User: The target is a protein-tyrosine-phosphatase.

Target sequence: MFEIMTVCTGNICRSPLAEVLLRARLADLDVRVHSAGTQGLDAAPMTSEAQRLAVEFGARVEDAGDHRSRFLTERDLVSPDLILALSREHRRRIIDMAPARMRRTFTAREFARLAVELSDAEIRDAATEGGDDQPARLRAAVAAVAGLRGMIPPPADAADDDVIDPYRRSWETYQLSASQLLPGVDQVVRVLGLAAAR

Starting minibinder: MSEEERRRLEPLLVELQREVFGEYGLDEDVDIEEFISRVKRVMGVTGELSRSQRRRVFVFIRVYQRRRRAGKAAESARAAARALIDIFSE

The predicted pose of the binder on its target:
Amino acid sequence: MFEIMTVCTGNICRSPLAEVLLRARLADLDVRVHSAGTQGLDAAPMTSEAQRLAVEFGARVEDAGDHRSRFLTERDLVSPDLILALSREHRRRIIDMAPARMRRTFTAREFARLAVELSDAEIRDAATEGGDDQPARLRAAVAAVAGLRGMIPPPADAADDDVIDPYRRSWETYQLSASQLLPGVDQVVRVLGLAAAR
Amino acid sequence: MSEEERRRLEPLLVELQREVFGEYGLDEDVDIEEFISRVKRVMGVTGELSRSQRRRVFVFIRVYQRRRRAGKAAESARAAARALIDIFSE
């Protein structure tokens, strides 16, 4: 089983949206997706705006409606093979909590920025290091993305690695937030899909 | 590899990158075996690269050429040299 954790502050807007989209799009793979918040709310649902976006972009209605927020713990960081932070602050908090997870931790926008530099063939080649075991193939492909971190400069504006927090803001801000998040979701789906292919 | 050795190699690899890639046009394919051979000589590496190391060199060359086409190779030169050290020090 390959495990993905998505992390934001409240676990009601950004990270659960990423979670339910990834779950829907990776349903054919041996992948588990979950999410948590760095300042976690106690069992709160996704905001209605986030649920609307989730359904609009193809998540299961049940998954969006059934989500309940939870607080991120150090134990939550032990098992994930890929950790997607929704901002640089979330990434910093994750690394502070679990330094050993640094190579598995990206902001969603960072993951997209790095993954686009690998061709489909390069991703498939990296996955062969995992042999025939699907989770091992997925881990190898993610490791190849991580290996680009030193070669690809950060964006000129560091905030371009953040997904804007839409909580208590306009619908247009929710749409902007989703547009910033989706490239990361798309690239995770692309990378893992290529790595899983035989 | 020691931090002192990394500091010594970084500028040598920055210069090697400039020399080797300067021998090729921006859209010309760089000979990967020649590149590996020249990096080995600078770093003093004598063994064969693993399949994983060779894959990483191939990606390195392609990314570096893309940076050159964008006029950003000089901006990235030190980071690229550090990446080469990591690849060949595996």
């Amino acid at each position: 089983m390959f495990e993905i954790m998505t992390v934001c502050t409240g676990n009601i807007c950004r990270s659960p949206l990423a979670e339910v989209l990834l779950r829907a799009r990776l349903a054919d793979l041996d992948v588990r997706v979950h999410s948590a918040g760095t300042q976690g709310l106690d069992a709160a649902p996704m905001t209605s705006e986030a649920q609307r976006l989730a359904v609009e972009f193809g998540a299961r209605v049940e998954d969006a409606g059934d989500h309940r927020s939870r607080f991120l713990t150090e134990r939550d960081l032990v098992s994930p093979d890929l950790i997607l932070a929704l901002s640089r602050e979330h990434r910093r908090r994750i690394i502070d909590m679990a330094p050993a997870r640094m190579r598995r931790t990206f902001t969603a926008r960072e993951f997209a920025r790095l993954a686009v530099e690998l061709s489909d063939a390069e991703i498939r080649d990296a996955a062969t290091e995992g042999g025939d075991d699907q989770p091992a193939r997925l881990r190898a492909a993610v490791a190849a993305v991580a290996g680009l971190r030193g070669m690809i400069p950060p964006p000129a504006d560091a905030a371009d690695d953040d997904v804007i927090d839409p909580y208590r803001r306009s619908w247009e801000t929710y749409q902007l937030s989703a547009s910033q998040l989706l490239p990361g979701v798309d690239q995770v789906v692309r990378v893992l899909g290529l790595a899983a292919a035989r | 590899m020691s931090e002192e050795e990394r500091r010594r190699l970084e500028p040598l690899l920055v210069e090697l990158q400039r020399e080797v890639f300067g021998e090729y046009g921006l859209d010309e394919d760089v000979d990967i075996e020649e590149f590996i051979s020249r990096v080995k000589r600078v770093m003093g590496v004598t063994g064969e690269l693993s399949r994983s190391q060779r894959r990483r060199v191939f990606v390195f060359i392609r990314v570096y050429q893309r940076r050159r086409r964008a006029g950003k190779a000089a901006e990235s030169a030190r980071a690229a040299a550090r990446a080469l050290i990591d690849i060949f020090s595996e």

Expert: Every structure and binding outcome here is a prediction, with no measurement behind it.

User: Is the binder's Ser37 to Ala variant a stronger binder?

Expert: No, it is predicted to bind about as well. Neither side chain makes lasting contact with the target from this spot on helix 2. The starting design remains the baseline.

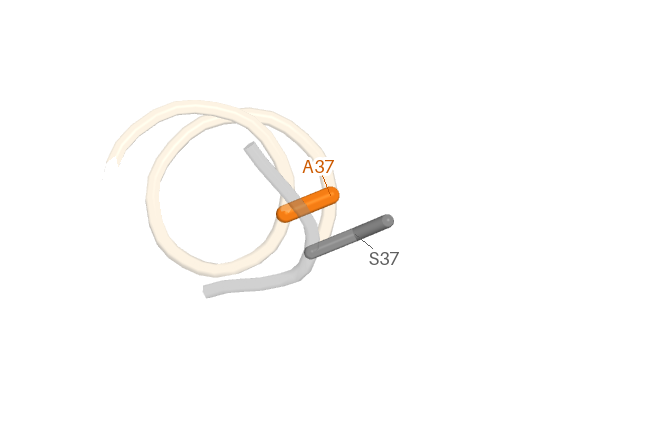
Ser37 to Ala, with the old side chain gray and the new one orange; target residues, blue in other close-ups, are too distant to appear. Only one of the repeated predictions is pictured each time, with dashes for its possible hydrogen bonds; only those that persist from model to model count as bonds in the text.

User: Explain what Arg67 to Met does to binding.

Expert: It enhances predicted binding. On helix 3, arginine rests against target Pro153, while methionine also reaches target Ile152, and binder Lys72 now meets that proline. An uncharged, flexible chain probably suits this nonpolar patch better. Met67 joins the baseline.

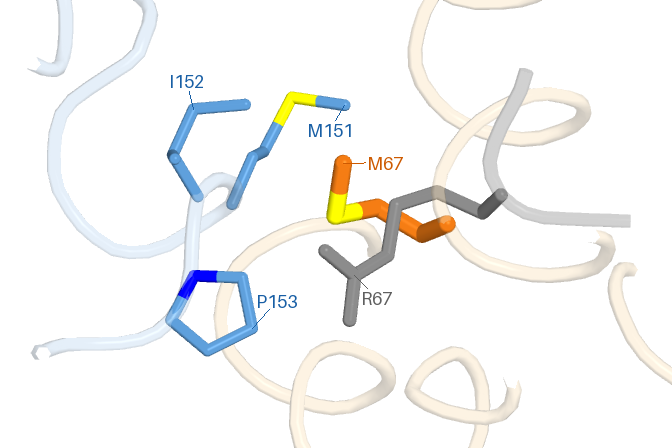
Arg67 to Met, with target Met151, Ile152 and Pro153.

User: Pick the word for the Glu75 to Asp variant's binding: stronger or weaker?

Expert: Neither; it is predicted to be about equal. Shortening this helix 4 side chain loses its contact with target Pro153, which apparently contributes little. Glu75 stays.

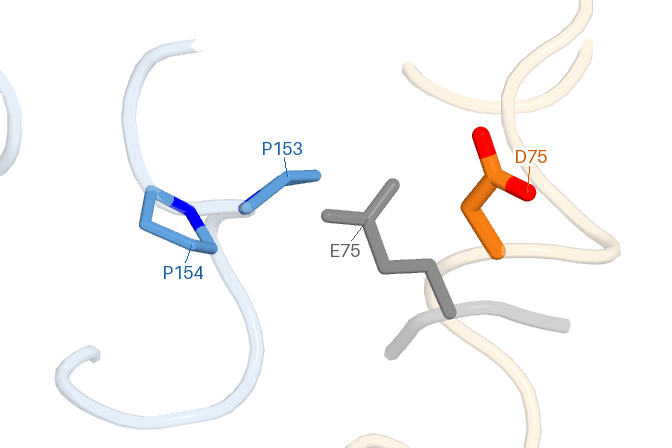
Glu75 to Asp, with target Pro153 and Pro154.

User: How would Arg62 to Phe change the interaction with the target?

Expert: It is predicted to weaken it greatly. From helix 3, arginine hydrogen-bonds to the backbone of target Glu117 and forms a salt bridge with target Glu122. Phenylalanine can do neither, which may be why the variant cannot be placed reliably on the target. Arg62 stays.

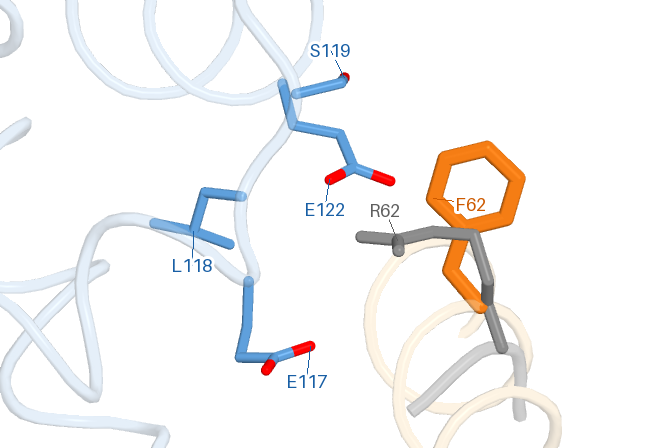
Arg62 to Phe, overlaid on the baseline's pose, with target Glu117, Leu118, Ser119 and Glu122.

User: Is binding worse or better with Ser76 to Tyr?

Expert: Far better, by prediction. On helix 4, serine touches target Met151 and hydrogen-bonds to its backbone. Tyrosine keeps that bond and lies against target Pro153, and aromatic stacking on proline plausibly explains the gain.

Helix 3 contacts shift too. Binder Val59 gains target Leu148 and Met151, binder Arg55 packs against target Glu122 instead of Asp125 and Glu129, and binder Ser52 loses its hydrogen bond to target Glu129. Tyr76 is carried forward.

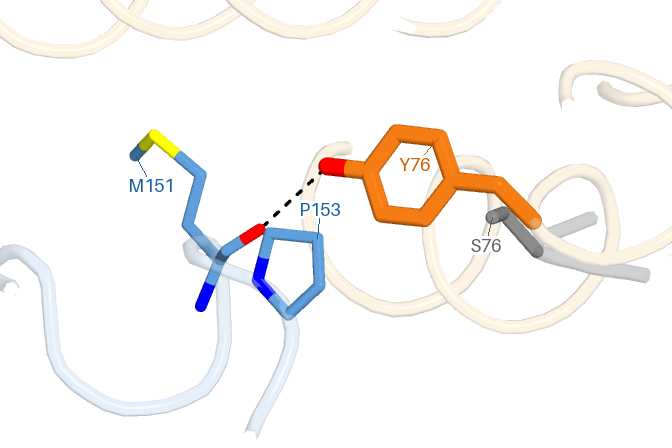
Ser76 to Tyr, with the old binder overlaid on the new pose beside target Met151 and Pro153.

User: Is the Arg55 to Tyr variant a stronger binder?

Expert: No, it is predicted to be much weaker. This helix 3 arginine lies along target Glu122 and Ala126 and forms a salt bridge with target Glu129. Tyrosine yields no dependable binding arrangement, probably because a bulky neutral ring cannot replace that charge pairing. Arg55 stays.

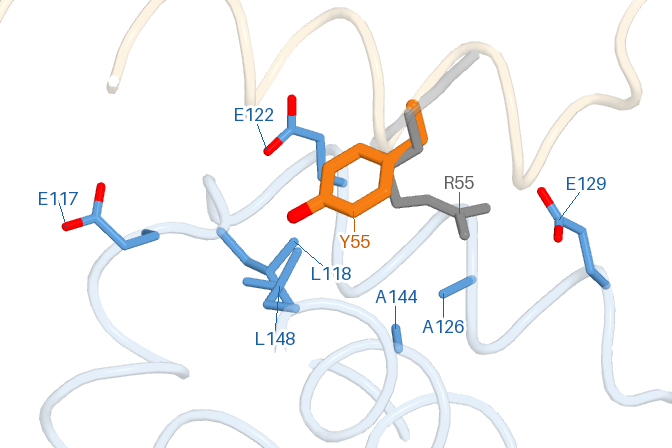
Arg55 to Tyr, overlaid on the baseline's pose, with target residues including Glu122, Ala126 and Glu129.

User: Explain what Ala79 to Gln does to binding.

Expert: It enhances modelled binding. Alanine, on helix 4, has no consistent target contact, whereas glutamine hydrogen-bonds to the backbone of target Gly150 and Ile152. Its amide seems to have the reach and polarity this loop needs. Binder Val63 also picks up target Pro153. Gln79 enters the baseline.

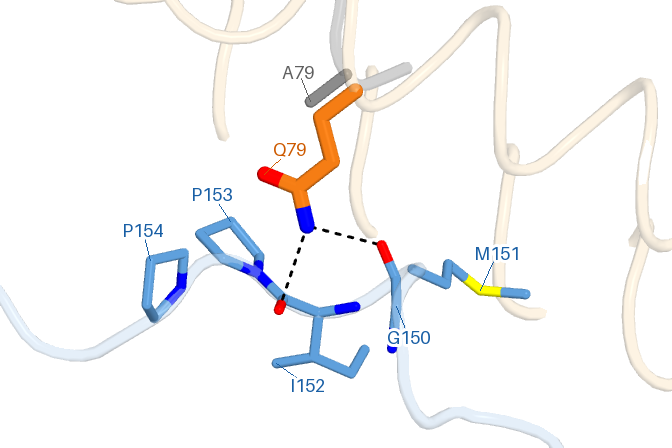
Ala79 to Gln, with the target loop from Gly150 to Pro154.

User: Which word fits binding with Asp86 to Glu: stronger or weaker?

Expert: Neither; the prediction is about equal. Aspartate on helix 4 makes no lasting target contact, and the longer glutamate only grazes target Arg149, apparently too lightly for their opposite charges to help. Asp86 stays.

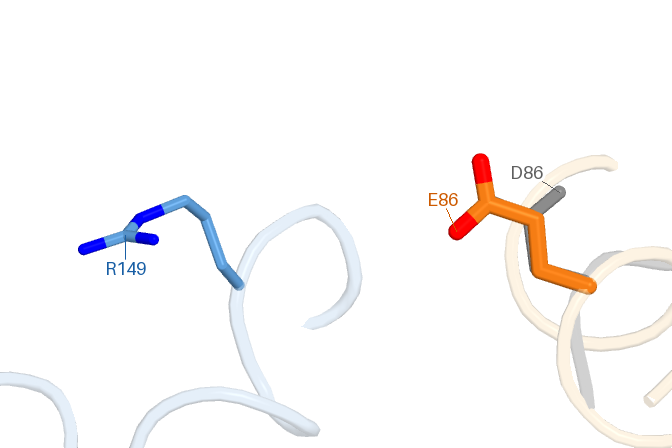
Asp86 to Glu, with target Arg149.

User: How would Arg55 to Tyr change the interaction now that the binder carries Gln79?

Expert: It is again expected to weaken it severely. Arginine still pairs with target Glu129 and touches target Glu122 and Ala126, and with tyrosine the binder's placement becomes uncertain. The added bonds to the target loop apparently cannot compensate, so Arg55 is retained.

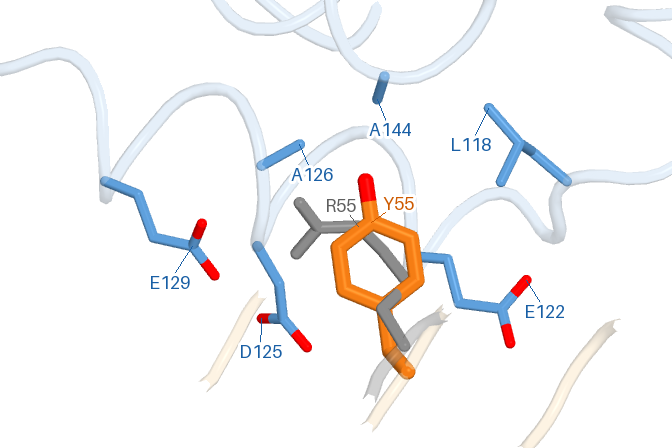
Arg55 to Tyr, overlaid on the baseline's pose, with target residues including Glu122, Asp125 and Glu129.

User: Is binding worse or better with Arg51 to His?

Expert: Neither; predicted binding is essentially unchanged. On helix 3, arginine's salt bridge to target Glu129 gives way to simple packing by histidine. The bridge may be dispensable because binder Arg55 pairs with the same glutamate. Arg51 stays.

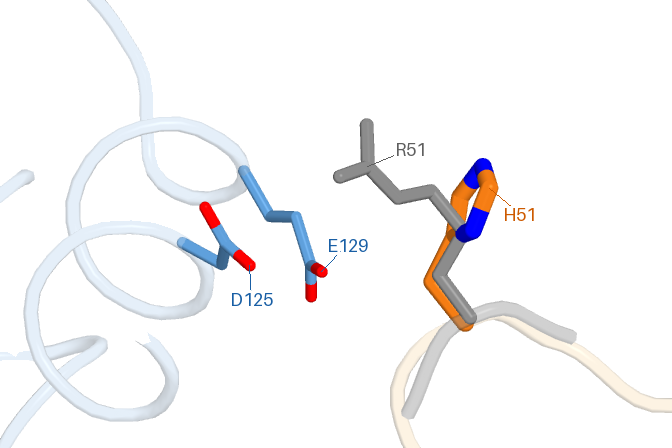
Arg51 to His, with target Asp125 and Glu129.

User: Is the Ser52 to Asn variant a stronger binder?

Expert: No, it is expected to bind about as well. Either side chain merely brushes target Glu129 from helix 3. Binder Arg56 loses contact with target Met151 at no evident cost. Ser52 stays.

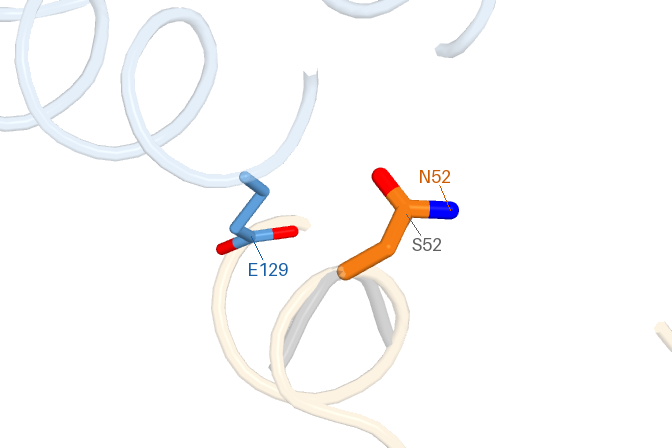
Ser52 to Asn, with target Glu129.

User: Explain what Arg62 to Asn does to binding.

Expert: It sharply impairs predicted binding. Asparagine has no stable hold on the target, giving up the bond to target Glu117's backbone and the bridge to target Glu122. Binder Arg56 also loses target Met151. Taken with the phenylalanine result, this suggests the position needs arginine's length and positive charge. Arg62 stays.

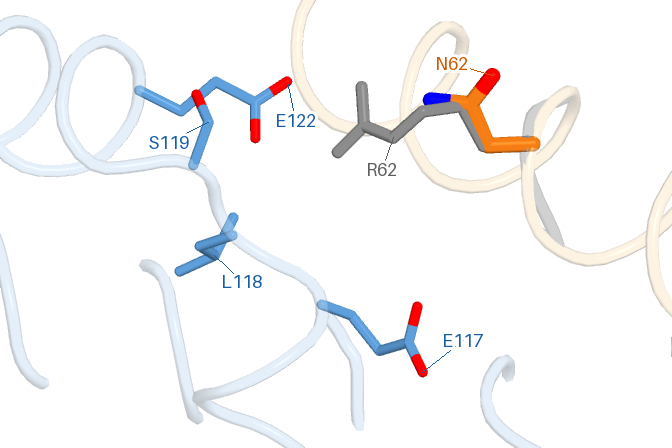
Arg62 to Asn, with target Glu117, Leu118, Ser119 and Glu122.

User: Pick the word for binding with Phe58 to Arg: stronger or weaker?

Expert: Stronger, as modelled. Phenylalanine on helix 3 hardly reaches target Glu122, while arginine forms a salt bridge with it. Binder Arg51 also gains a bridge to target Asp125 and a hydrogen bond to target Thr128, and binder Arg55 meets target Leu118. A polar side chain may suit this acidic surface better than a hydrophobic ring. Arg58 joins the baseline.

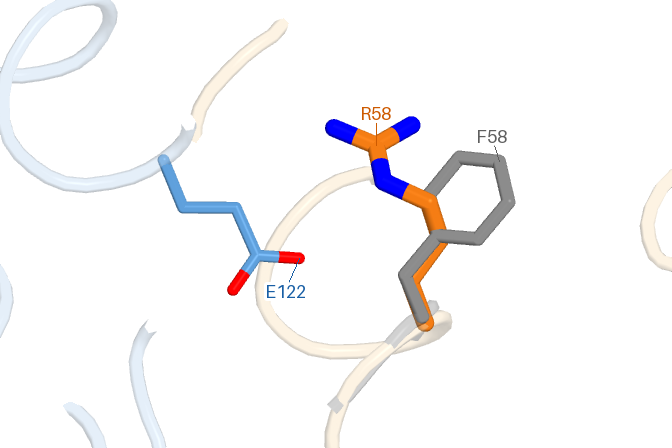
Phe58 to Arg, with target Glu122.

User: How would Tyr76 to Asn change the interaction?

Expert: It is predicted to weaken it. Asparagine loses the hydrogen bond to target Met151's backbone and only skims target Pro153. Binder Val63 and Met67 also lose that proline, and binder Gln79 stops packing against target Gly150. The ring may therefore help seat its neighbors on the loop. Tyr76 stays.

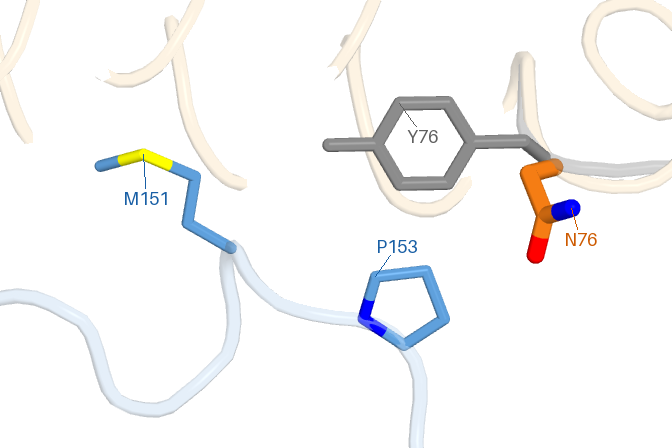
Tyr76 to Asn, with target Met151 and Pro153.

User: Is binding worse or better with Gln79 to Phe?

Expert: Worse, by prediction. Phenylalanine spreads along the target loop from Gly150 to Pro154, but forfeits glutamine's hydrogen bonds to the backbone of target Gly150, Met151 and Ile152. Those bonds seem to matter more than broad packing.

Nearby, binder Tyr64 replaces binder Tyr76 in bonding to target Met151's backbone, binder Val63 trades target Pro153 for Glu117 and Ile152, and binder Arg58 loses its salt bridge. Gln79 stays.

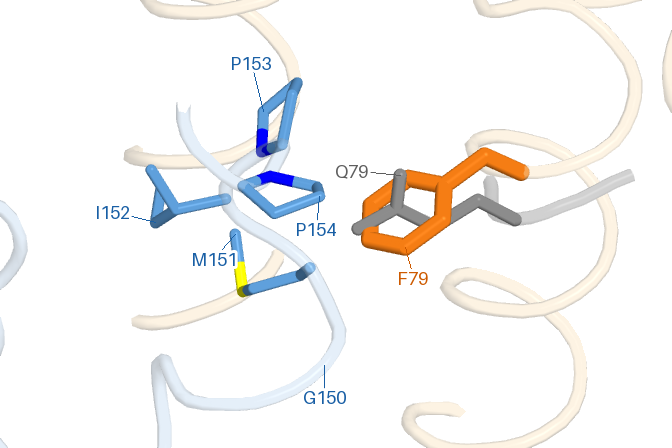
Gln79 to Phe, with the target loop from Gly150 to Pro154.

User: Is the Phe60 to Met variant a stronger binder?

Expert: No, its computed binding is about the same. Both side chains sit against target Met151 from helix 3, so either hydrophobic shape seems adequate. Binder Gln79 now packs against that target residue instead of bonding to its backbone. Phe60 stays.

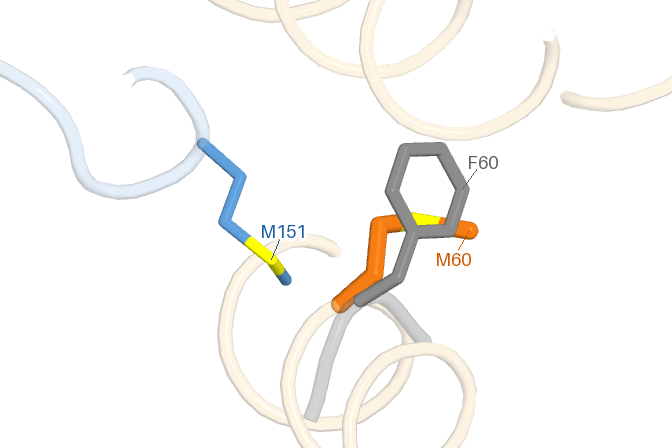
Phe60 to Met, with target Met151.

User: Explain what Val63 to Tyr does to binding.

Expert: It leaves predicted binding about unchanged. Valine on helix 3 touches target Pro153; tyrosine adds target Glu117 and Ile152, and binder Gln79 reaches the proline too. Losses may offset these gains: binder Arg55 leaves target Leu118, binder Arg56 leaves target Met151, and binder Arg58 loses its bridge to target Glu122. Val63 stays.

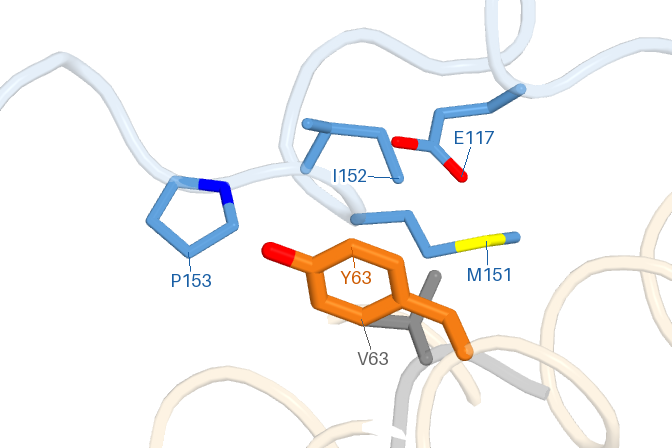
Val63 to Tyr, with target Glu117, Met151, Ile152 and Pro153.

User: Which word fits binding with Arg58 to Asp: stronger or weaker?

Expert: Neither; it is modelled as about equal. The salt bridge to target Glu122 becomes a close approach of negative charges, so the contacts do not explain the result. It suggests the earlier gain here owes more to removing phenylalanine than to forming the bridge. Arg58 stays.

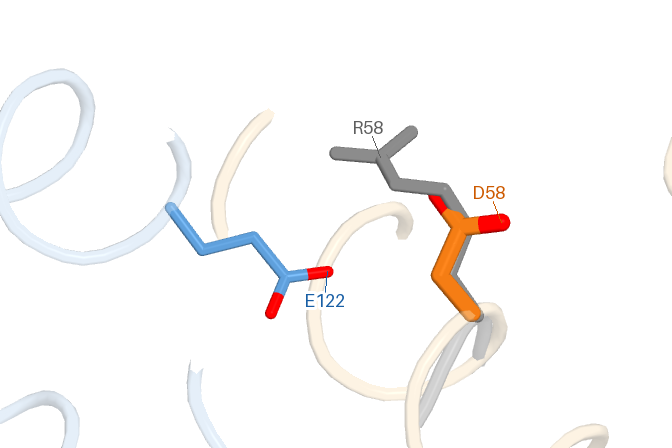
Arg58 to Asp, with target Glu122.

User: Which design is best overall?

Expert: The variant combining the substitutions Phe58 to Arg, Arg67 to Met, Ser76 to Tyr and Ala79 to Gln. It is predicted to bind far better than the starting design, with a confidently modelled interface.

Its sequence: MSEEERRRLEPLLVELQREVFGEYGLDEDVDIEEFISRVKRVMGVTGELSRSQRRRVRVFIRVYQRMRRAGKAAEYARQAARALIDIFSE

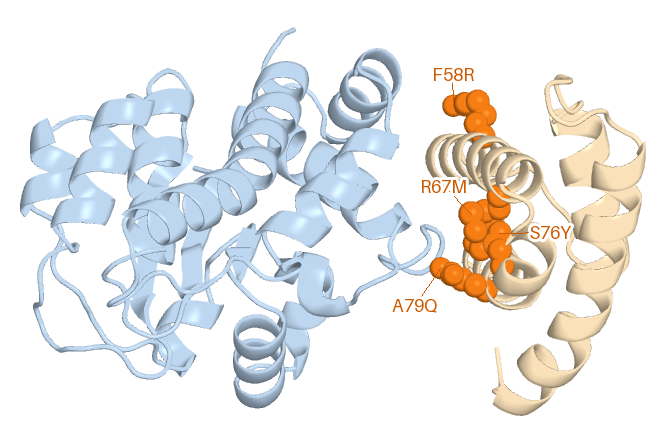
The whole final complex, with the target pale blue, the binder pale orange and side chains that differ from the start as orange spheres.

User: What does this target want from a binder?

Expert: The predictions favor a binder that engages both an acidic helix and a nonpolar loop. Against the target's Glu117, Glu122, Asp125 and Glu129, they favor long, positive side chains, above all binder Arg55 and Arg62. Binder Arg66 also pairs with target Glu117, though no variant tests it. Binder position 51 tolerates histidine, and position 58 accepts either charge.

Against the target loop from Gly150 to Pro153, they favor binder Tyr76 for ring packing plus a backbone hydrogen bond, Gln79 for further backbone bonds, and Met67 for nonpolar contact. Binder Val59, Phe60 and Val63 add hydrophobic packing, with some freedom of shape at 60 and 63. The substitutions tried at binder positions 37, 52, 75 and 86 make little predicted difference.

The predictions argue against phenylalanine at binder position 58 or 79, asparagine in place of Tyr76 and, most strongly, trading Arg55 or Arg62 for the neutral side chains tried.